Designing an antibody Fv against a DUF3168 protein

A loop phenylalanine is the only aromatic residue at this site on the DUF3168 domain-containing protein of Galactobacter valiniphilus.

Target: MADPSAIVMAVLQGVPGLTGGVYDGQVPDTIPTTGQGKFVKPYAVLWAGTGDDIPAERDLTRLSAADVLDWRPQVTVVGPSGAVCRDGARAVLAALRNLHVGGGWLIPDADHNRQLSPIPDNTVTPVRMFMPLRFRLVTTQ

Starting Fv: VH: EVQLLESGPGLVKPSQTLSLTCTVSGGSISSGSYYWSWIRQHPGKGLEWIGYIYYDGDTKYNPSLKSRVAMSVDTSKNQFSLTLSSVTAADTAVYYCARTGIFDGAFDIWGQGTLVTVSS VL: DIQMTQSPSSLSASVGDRVTIACRASQSVFTLLNWYQQKPGKAPKLLIYAADDLESGVPSRFSGSGSGTDFTLTISSVRPEDFATYFCQQVRKGPYTFGQGTKVDIK

Here is the predicted structure of the unmutated complex.
């Protein structure tokens, strides 16, 4: 059916404030910065990975082996400061929470995401902060 | 407590340039978490977003006004400004400045507004 | 541009009534929708952002719901101070457009 990662990319591209872009499976070649080069423009990277099928044994109520997509994408939010990065993470969570995609619902990993703090990458200039958000696709087929 | 206040002339003649300044107090305009916006409200009508500016000077304008609008920021005075050229009676409105969250687009703090009348 | 249509354009309610205001977008805005209250002679005030998140300091009788194209603002038990005009706003795609407003008259 429709590619789940393409749908997630389209939603992320609609999030206000991700003016540095939304990237699929790669970091930007050049760090997106404001016009004076002082600040990283907020951006996001989708790490879709490969989906894993859930073994049919876990769904013993079914007559046949039904493949259930176990898709666990990560969205890394990058910003110029901890405050902006947290705000961007909140916006991405709001946009993707309960997104109907791939025959299921995209659910944030609340336990993991709740423990996140912005992580600095001081090895580049300008400095950037990032938060790797985790999600899981839950299907009911 | 952050407050915004619009200032500028209340009467502008047709074909001239409207100029407004918003002064931010109780907080810094140099925040990375906010855009600084202008919105107008025509008499008895709805709200129209004019545009916003980031404190480093980056702007985004409503395409319907883009050819006539310019915004600027003066971080040393904690102010941002709007100019609208070639005004007509259709530009008569209450003009608001507002603080805007960059990711939710919400105008969480508004100035009190200033009426600008375009008349001969 | 994304068009925002509110209904009704006006309504009257008694104190204690439940009031609902609808907002419809011409294309999906996901949950990127805000609600404002404007009292006569005053600037608008943010009530709700991200469709259903209540702004700090806003009374809990206000709530928002919806996603995609159809959104609702609800006042669970109207008070006299809720006499105002209410606006929705989409923030998915610039220009950030507003609904036409809904005037709520309180007896």
């Amino acid at each position: 059916m429709a590619d789940p990662s393409a749908i997630v990319m389209a939603v992320l591209q609609g999030v206000p404030g991700l003016t540095g872009g939304v990237y699929d499976g790669q970091v930007p070649d050049t760090i997106p910065t404001t016009g004076q080069g002082k600040f990283v423009k907020p951006y996001a990277v989708l790490w879709a990975g490969t989906g894993d099928d859930i073994p049919a044994e876990r769904d013993l109520t079914r007559l046949s082996a039904a493949d259930v997509l176990d898709w666990r994408p990560q969205v890394t939010v990058v910003g110029p400061s901890g405050a902006v990065c947290r705000d961007g993470a909140r916006a991405v969570l709001a946009a993707l929470r309960n997104l109907h995609v791939g025959g299921g619902w995209l659910i944030p990993d609340a336990d993991h995401n709740r423990q996140l703090s912005p992580i600095p990458d001081n090895t580049v200039t300008p400095v950037r902060m990032f938060m790797p958000l985790r999600f899981r696709l839950v299907t009911t087929q | 407590e952050v407050q915004l206040l619009e200032s500028g002339p209340g009467l502008v003649k047709p074909s001239q340039t409207l100029s407004l300044t918003c002064t931010v107090s109780g907080g810094s305009i140099s925040s990375g978490s906010y855009y600084w916006s202008w919105i107008r409200q025509h008499p008895g009508k709805g709200l129209e977003w004019i545009g916003y500016i980031y404190y480093d000077g980056d702007t985004k304008y409503n395409p319907s006004l883009k050819s006539r609008v310019a915004m600027s920021v003066d971080t040393s005075k904690n102010q941002f400004s709007l100019t609208l050229s070639s005004v007509t009676a259709a530009d008569t409105a209450v003009y608001y400045c507002a603080r805007t969250g960059i990711f939710d687009g919400a105008f969480d703090i508004w100035g009190q507004g200033t009426l600008v009348t375009v008349s001969s | 541009d994304i068009q925002m249509t509110q209904s009704p354009s006006s309504l009257s309610a008694s104190v204690g009534d439940r009031v609902t205001i609808a907002c419809r977008a011409s294309q999906s805005v996901f949950t990127l929708l805000n609600w404002y209250q404007q009292k006569p002679g005053k600037a608008p005030k943010l009530l709700i952002y991200a469709a259903d998140d209540l702004e700090s300091g806003v009374p809990s009788r206000f709530s928002g719901s919806g996603s995609g194209t159809d959104f609702t603002l609800t006042i669970s038990s109207v008070r006299p101070e809720d006499f105002a005009t209410y606006f929705c706003q989409q923030v998915r795609k610039g220009p950030y457009t507003f609904g036409q407003g809904t005037k709520v008259d309180i007896k």

All structures and outcomes here are computed, and none has been tested by experiment. H: and L: mark the binder's heavy and light chains, each numbered sequentially; unprefixed residues belong to the target.

Mutant 1. What does L:Thr31Asp do in CDR-L1, where the threonine grazes Ala94? Prediction: The mutant ranks far worse than the starting design, which remains the current lead. No reliable pose emerges, and so faint an original contact does not explain the drop.

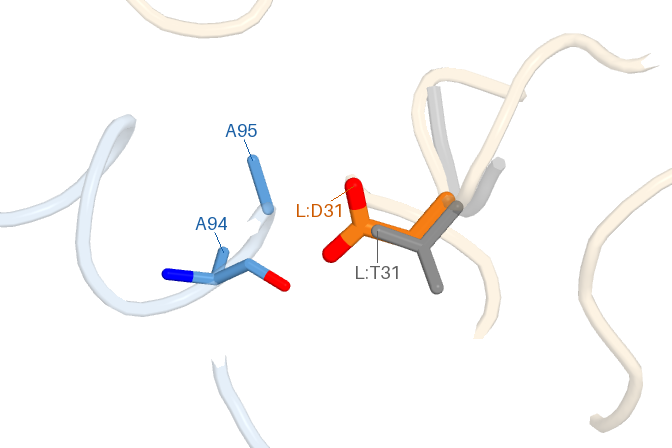
L:Thr31Asp overlaid on the earlier pose near Ala94 and Ala95, with the old side chain gray, the new one orange and target residues blue. Only one of the repeated predictions is pictured each time, with dashes for its possible hydrogen bonds; some don't hold up in repeat predictions, and the text doesn't count them.

Mutant 2. What follows from H:Ile102Met with H:Phe103Gly in CDR-H3? The isoleucine shares a backbone-to-backbone hydrogen bond with Gly17, and the phenylalanine nestles among Gly17, Leu18, Pro42, Val84, Asp87, Gly88 and Ala91. Prediction: The pair ranks far lower and cannot be placed with confidence. Glycine probably leaves that pocket empty, though either replacement could contribute.

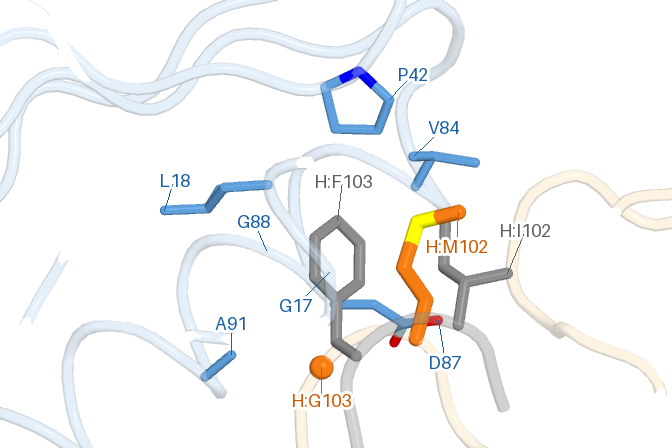
H:Phe103Gly and H:Ile102Met, with Gly17, Leu18, Pro42 and Val84.

Mutant 3. How does H:Phe103Met fare in the same pocket alongside H:Phe107Leu, at a CDR-H3 position without steady target contact? Prediction: The effect is strongly negative, and the pose is uncertain. Losing one ring may loosen the pocket, while losing the other may reshape the loop.

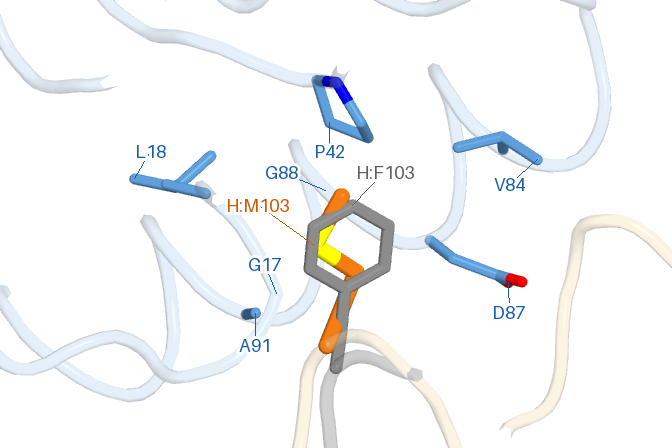
H:Phe103Met, with Leu18, Pro42, Val84 and Ala91.

Mutant 4. What about H:Asp58Thr in CDR-H2 with L:Tyr96Asp in CDR-L3? The aspartate lightly touches Thr34, Gly35 and Lys41, and the tyrosine brushes Pro16. Prediction: This mutant ranks lower, with no dependable pose. A charge beside nonpolar Pro16 may be costly, but the two replacements are not tested apart.

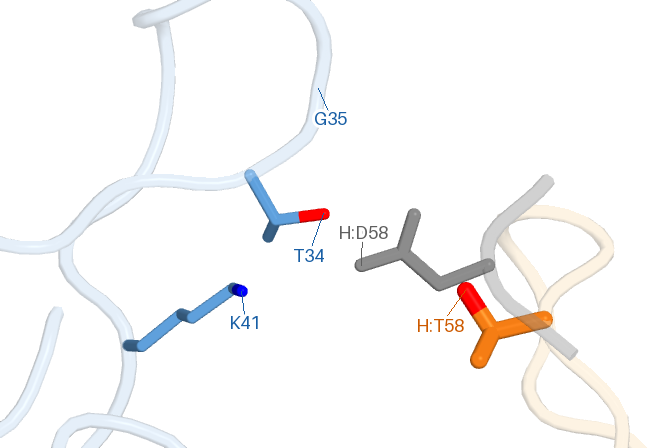
H:Asp58Thr, with Thr34, Gly35 and Lys41.

Mutant 5. What happens with H:Ser33Gln in CDR-H1 and H:Tyr55Leu in CDR-H2? The serine hydrogen-bonds to Asp87, and the tyrosine rests against Phe39. Prediction: The pair ranks higher and becomes the current lead. Glutamine trades the hydrogen bond for packing against Ala83, while leucine keeps the Phe39 contact. An aliphatic side chain seems sufficient there, although neither replacement can take sole credit.

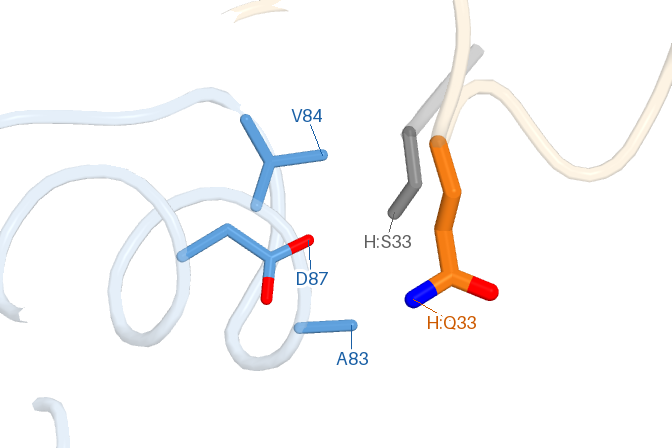
H:Ser33Gln, with Ala83, Val84 and Asp87.

Mutant 6. What does H:Tyr35Phe do in CDR-H1, where the tyrosine skims Gly17 and Thr19? Prediction: It ranks far worse than the current lead. Phenylalanine skims only Thr19, and H:Gln33 gains a hydrogen bond to Asp87. The missing hydroxyl may support local polar interactions, but these small contact changes leave the large drop unexplained.

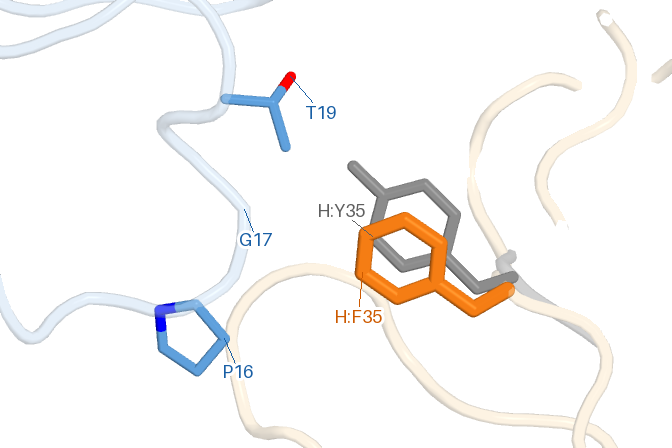
H:Tyr35Phe, with Pro16, Gly17 and Thr19.

Mutant 7. How does H:Phe103Leu fare alone, replacing the ring that lies between Leu18, Pro42 and the helix bearing Gly88? Prediction: The effect is strongly negative. No trustworthy pose is found. Leucine is hydrophobic too, but its shorter, branched shape probably fits the pocket less well than a flat ring.

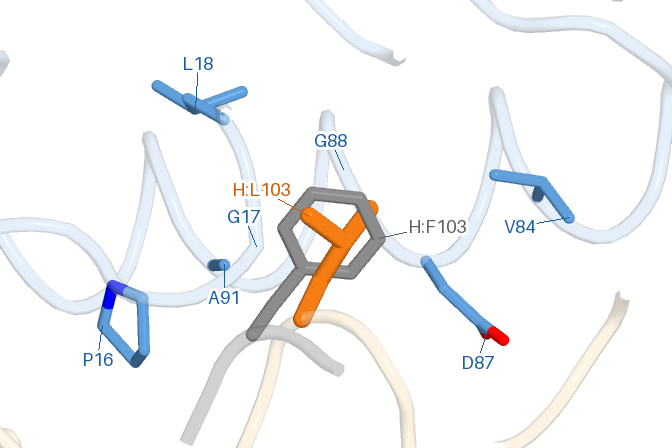
H:Phe103Leu, with Gly17, Leu18, Val84 and Gly88.

Mutant 8. What comes of H:Gly32Glu in CDR-H1, where the glycine just reaches Val84? Prediction: This one ranks better and is carried forward as the current lead. Glutamate lies against Phe39, and H:Gln33 gains a hydrogen bond to Asp87. The glutamate's methylene groups plausibly offer the target's ring a surface that glycine lacks.

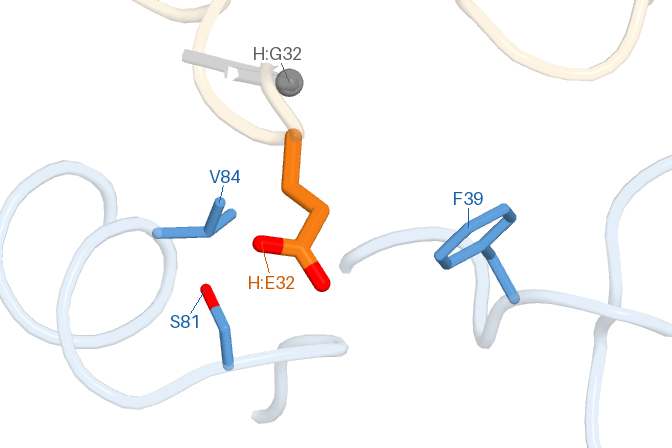
H:Gly32Glu, with Phe39, Ser81 and Val84.

Mutant 9. What does H:Phe103Met do by itself, in place of the ring spanning the Leu18 pocket? Prediction: It ranks lower. Methionine keeps Gly17, Leu18, Pro42, Asp87 and Gly88 but misses Val84 and Ala91. L:Thr31 gains a hydrogen bond to the Ala94 backbone and L:Asp53 a salt bridge to Arg97, while H:Ile102 loses its packing with Gly17 and L:Leu32 with Pro16. The flexible chain seems to fill the pocket only partly.

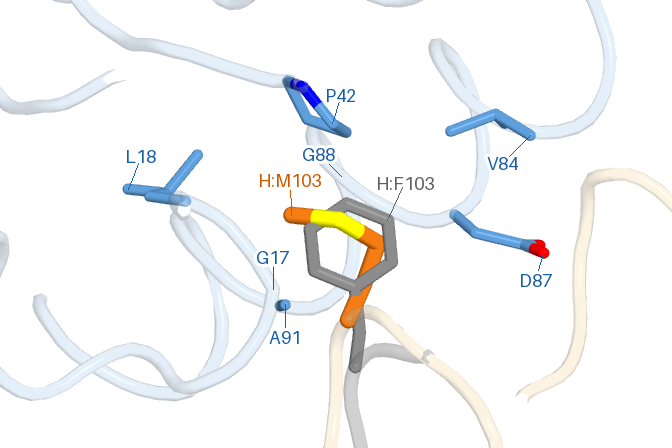
H:Phe103Met, with Gly17, Pro42, Val84 and Ala91.

Mutant 10. How do H:Glu32Leu, H:Tyr54Arg and H:Phe103Leu fare together? The glutamate contacts Phe39, the CDR-H2 tyrosine contacts Thr34 and Phe39, and the phenylalanine occupies the pocket. Prediction: The trio ranks far worse, with no settled pose. The pocket leucine could suffice to explain this, given mutant 7, so the other replacements cannot be judged.

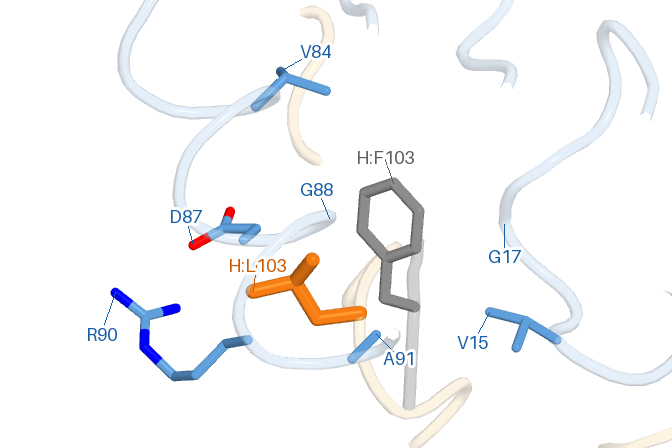
H:Phe103Leu overlaid on the earlier pose, with Gly17, Val84, Asp87 and Ala91.

Mutant 11. What if H:Phe103Met replaces the pocket ring while L:Thr31Phe replaces a threonine that now has no steady contact? Prediction: The combined effect is strongly negative. L:Phe31 meets Ala94 and Ala95, and H:Glu32 reaches Ser81. Methionine again misses Val84 and Ala91, and H:Ile102 loses its packing with Gly17. Extra contact at the edge apparently cannot make up for a poorly filled pocket, and may carry its own cost.

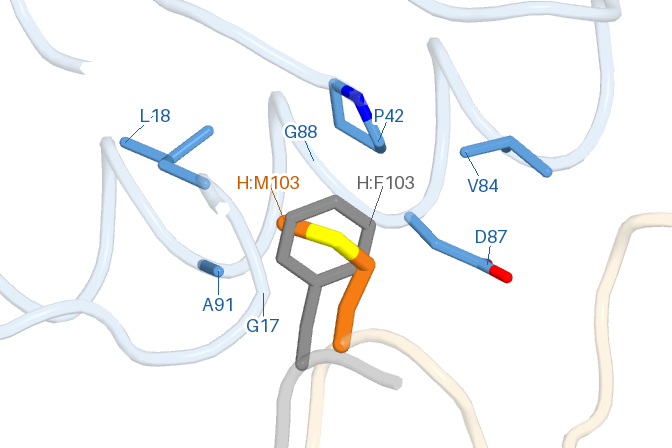
H:Phe103Met, with Leu18, Pro42, Asp87 and Gly88.

Mutant 12. What results from H:Gln33Ser, L:Leu32Ala and L:Arg92Leu? The glutamine touches Ala83 and hydrogen-bonds to Asp87, the CDR-L1 leucine sits against Pro16, and the CDR-L3 arginine covers Gly14. Prediction: The mutant ranks far higher and becomes the current lead. The restored serine only grazes Ala83, Val84 and Asp87, while alanine keeps Pro16 and leucine keeps Gly14. H:Asp56 gains packing with Lys38, and L:Phe30 with Ala10. Smaller, uncharged side chains may let the Fv settle closer, but their separate shares are unknown.

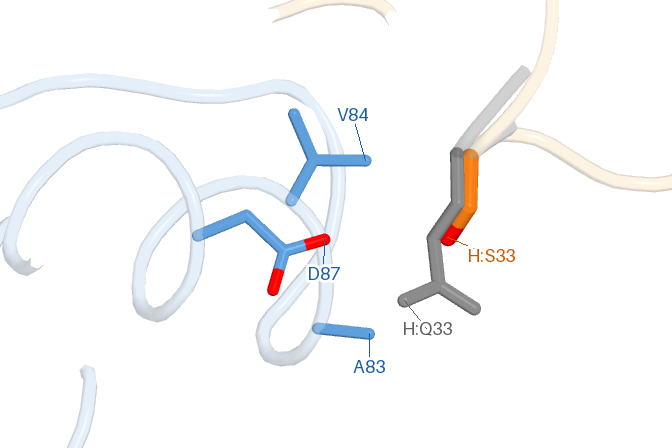
H:Gln33Ser, with Ala83, Val84 and Asp87.

Mutant 13. What does H:Asp56Tyr do in CDR-H2, where the aspartate hydrogen-bonds to Thr34 and lies against Thr34, Lys38 and Phe39? Prediction: It ranks far lower. Tyrosine retains only Phe39. Packing is lost between H:Tyr54 and Phe39 and between H:Asp58 and Thr34, although new hydrogen bonds join H:Glu32 to Ser81 and H:Asp58 to Thr34. The bulky ring probably disturbs a close fit, and it removes a negative charge near Lys38.

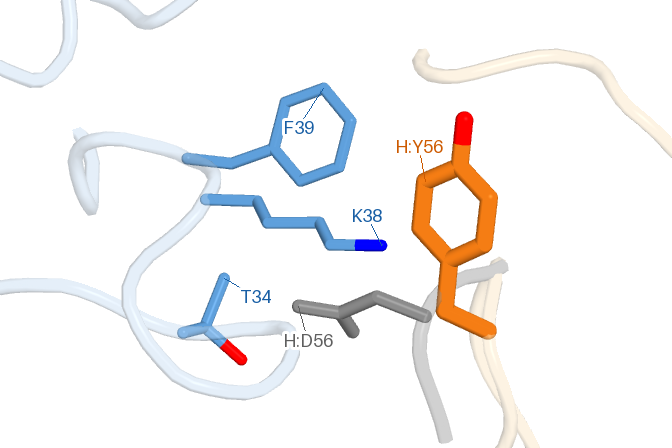
H:Asp56Tyr, with Thr34, Lys38 and Phe39.

Mutant 14. What follows from H:Asp58Ala, H:Ile102His and L:Phe30Gln? The aspartate contacts Thr34 and hydrogen-bonds to the Gly35 backbone, the isoleucine touches Gly17 and Val84, and the CDR-L1 phenylalanine covers Ala10, Val11 and Gly14. Prediction: Together they rank far worse and yield no reliable pose. Removing a hydrogen-bonding group and making two hydrophobic contacts polar could each contribute.

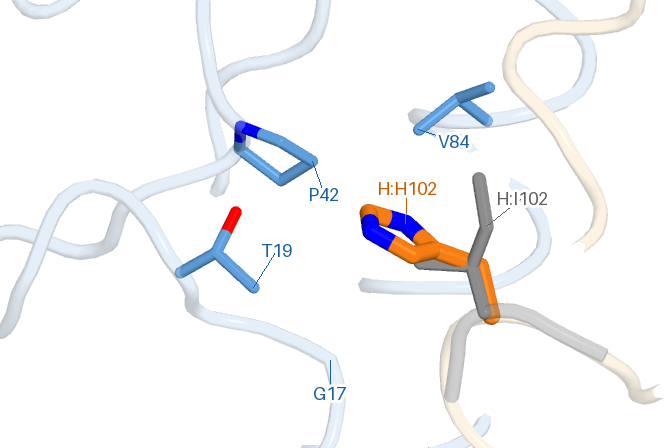
H:Ile102His, with Gly17, Thr19, Pro42 and Val84.

The best design overall is mutant 12, which differs from the start by H:Gly32Glu, H:Tyr55Leu, L:Leu32Ala and L:Arg92Leu. It ranks far better than the starting Fv, and its interface is predicted with confidence.

Final Fv: VH: EVQLLESGPGLVKPSQTLSLTCTVSGGSISSESYYWSWIRQHPGKGLEWIGYIYLDGDTKYNPSLKSRVAMSVDTSKNQFSLTLSSVTAADTAVYYCARTGIFDGAFDIWGQGTLVTVSS VL: DIQMTQSPSSLSASVGDRVTIACRASQSVFTALNWYQQKPGKAPKLLIYAADDLESGVPSRFSGSGSGTDFTLTISSVRPEDFATYFCQQVLKGPYTFGQGTKVDIK

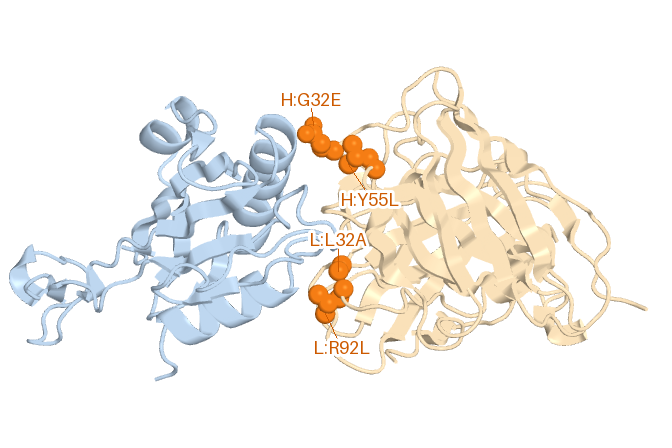
The final complex, with the target pale blue, the binder pale orange and side chains that differ from the start as orange spheres.

The predictions favor phenylalanine at H:103, filling the pocket between Leu18, Pro42 and the Val84 to Ala91 helix, with hydrophobic H:Ile102 beside it. Around Phe39 they favor packing from H:Glu32, H:Tyr54 and H:Leu55, with compact H:Asp56 and H:Asp58 hydrogen-bonding to Thr34 and the Gly35 backbone. Along Ala10 to Pro16 they favor the nonpolar set of L:Phe30, small L:Ala32 and L:Leu92. They weigh against leucine or methionine at H:103, tyrosine at H:56, aspartate at L:31 and removing the hydroxyl of H:Tyr35.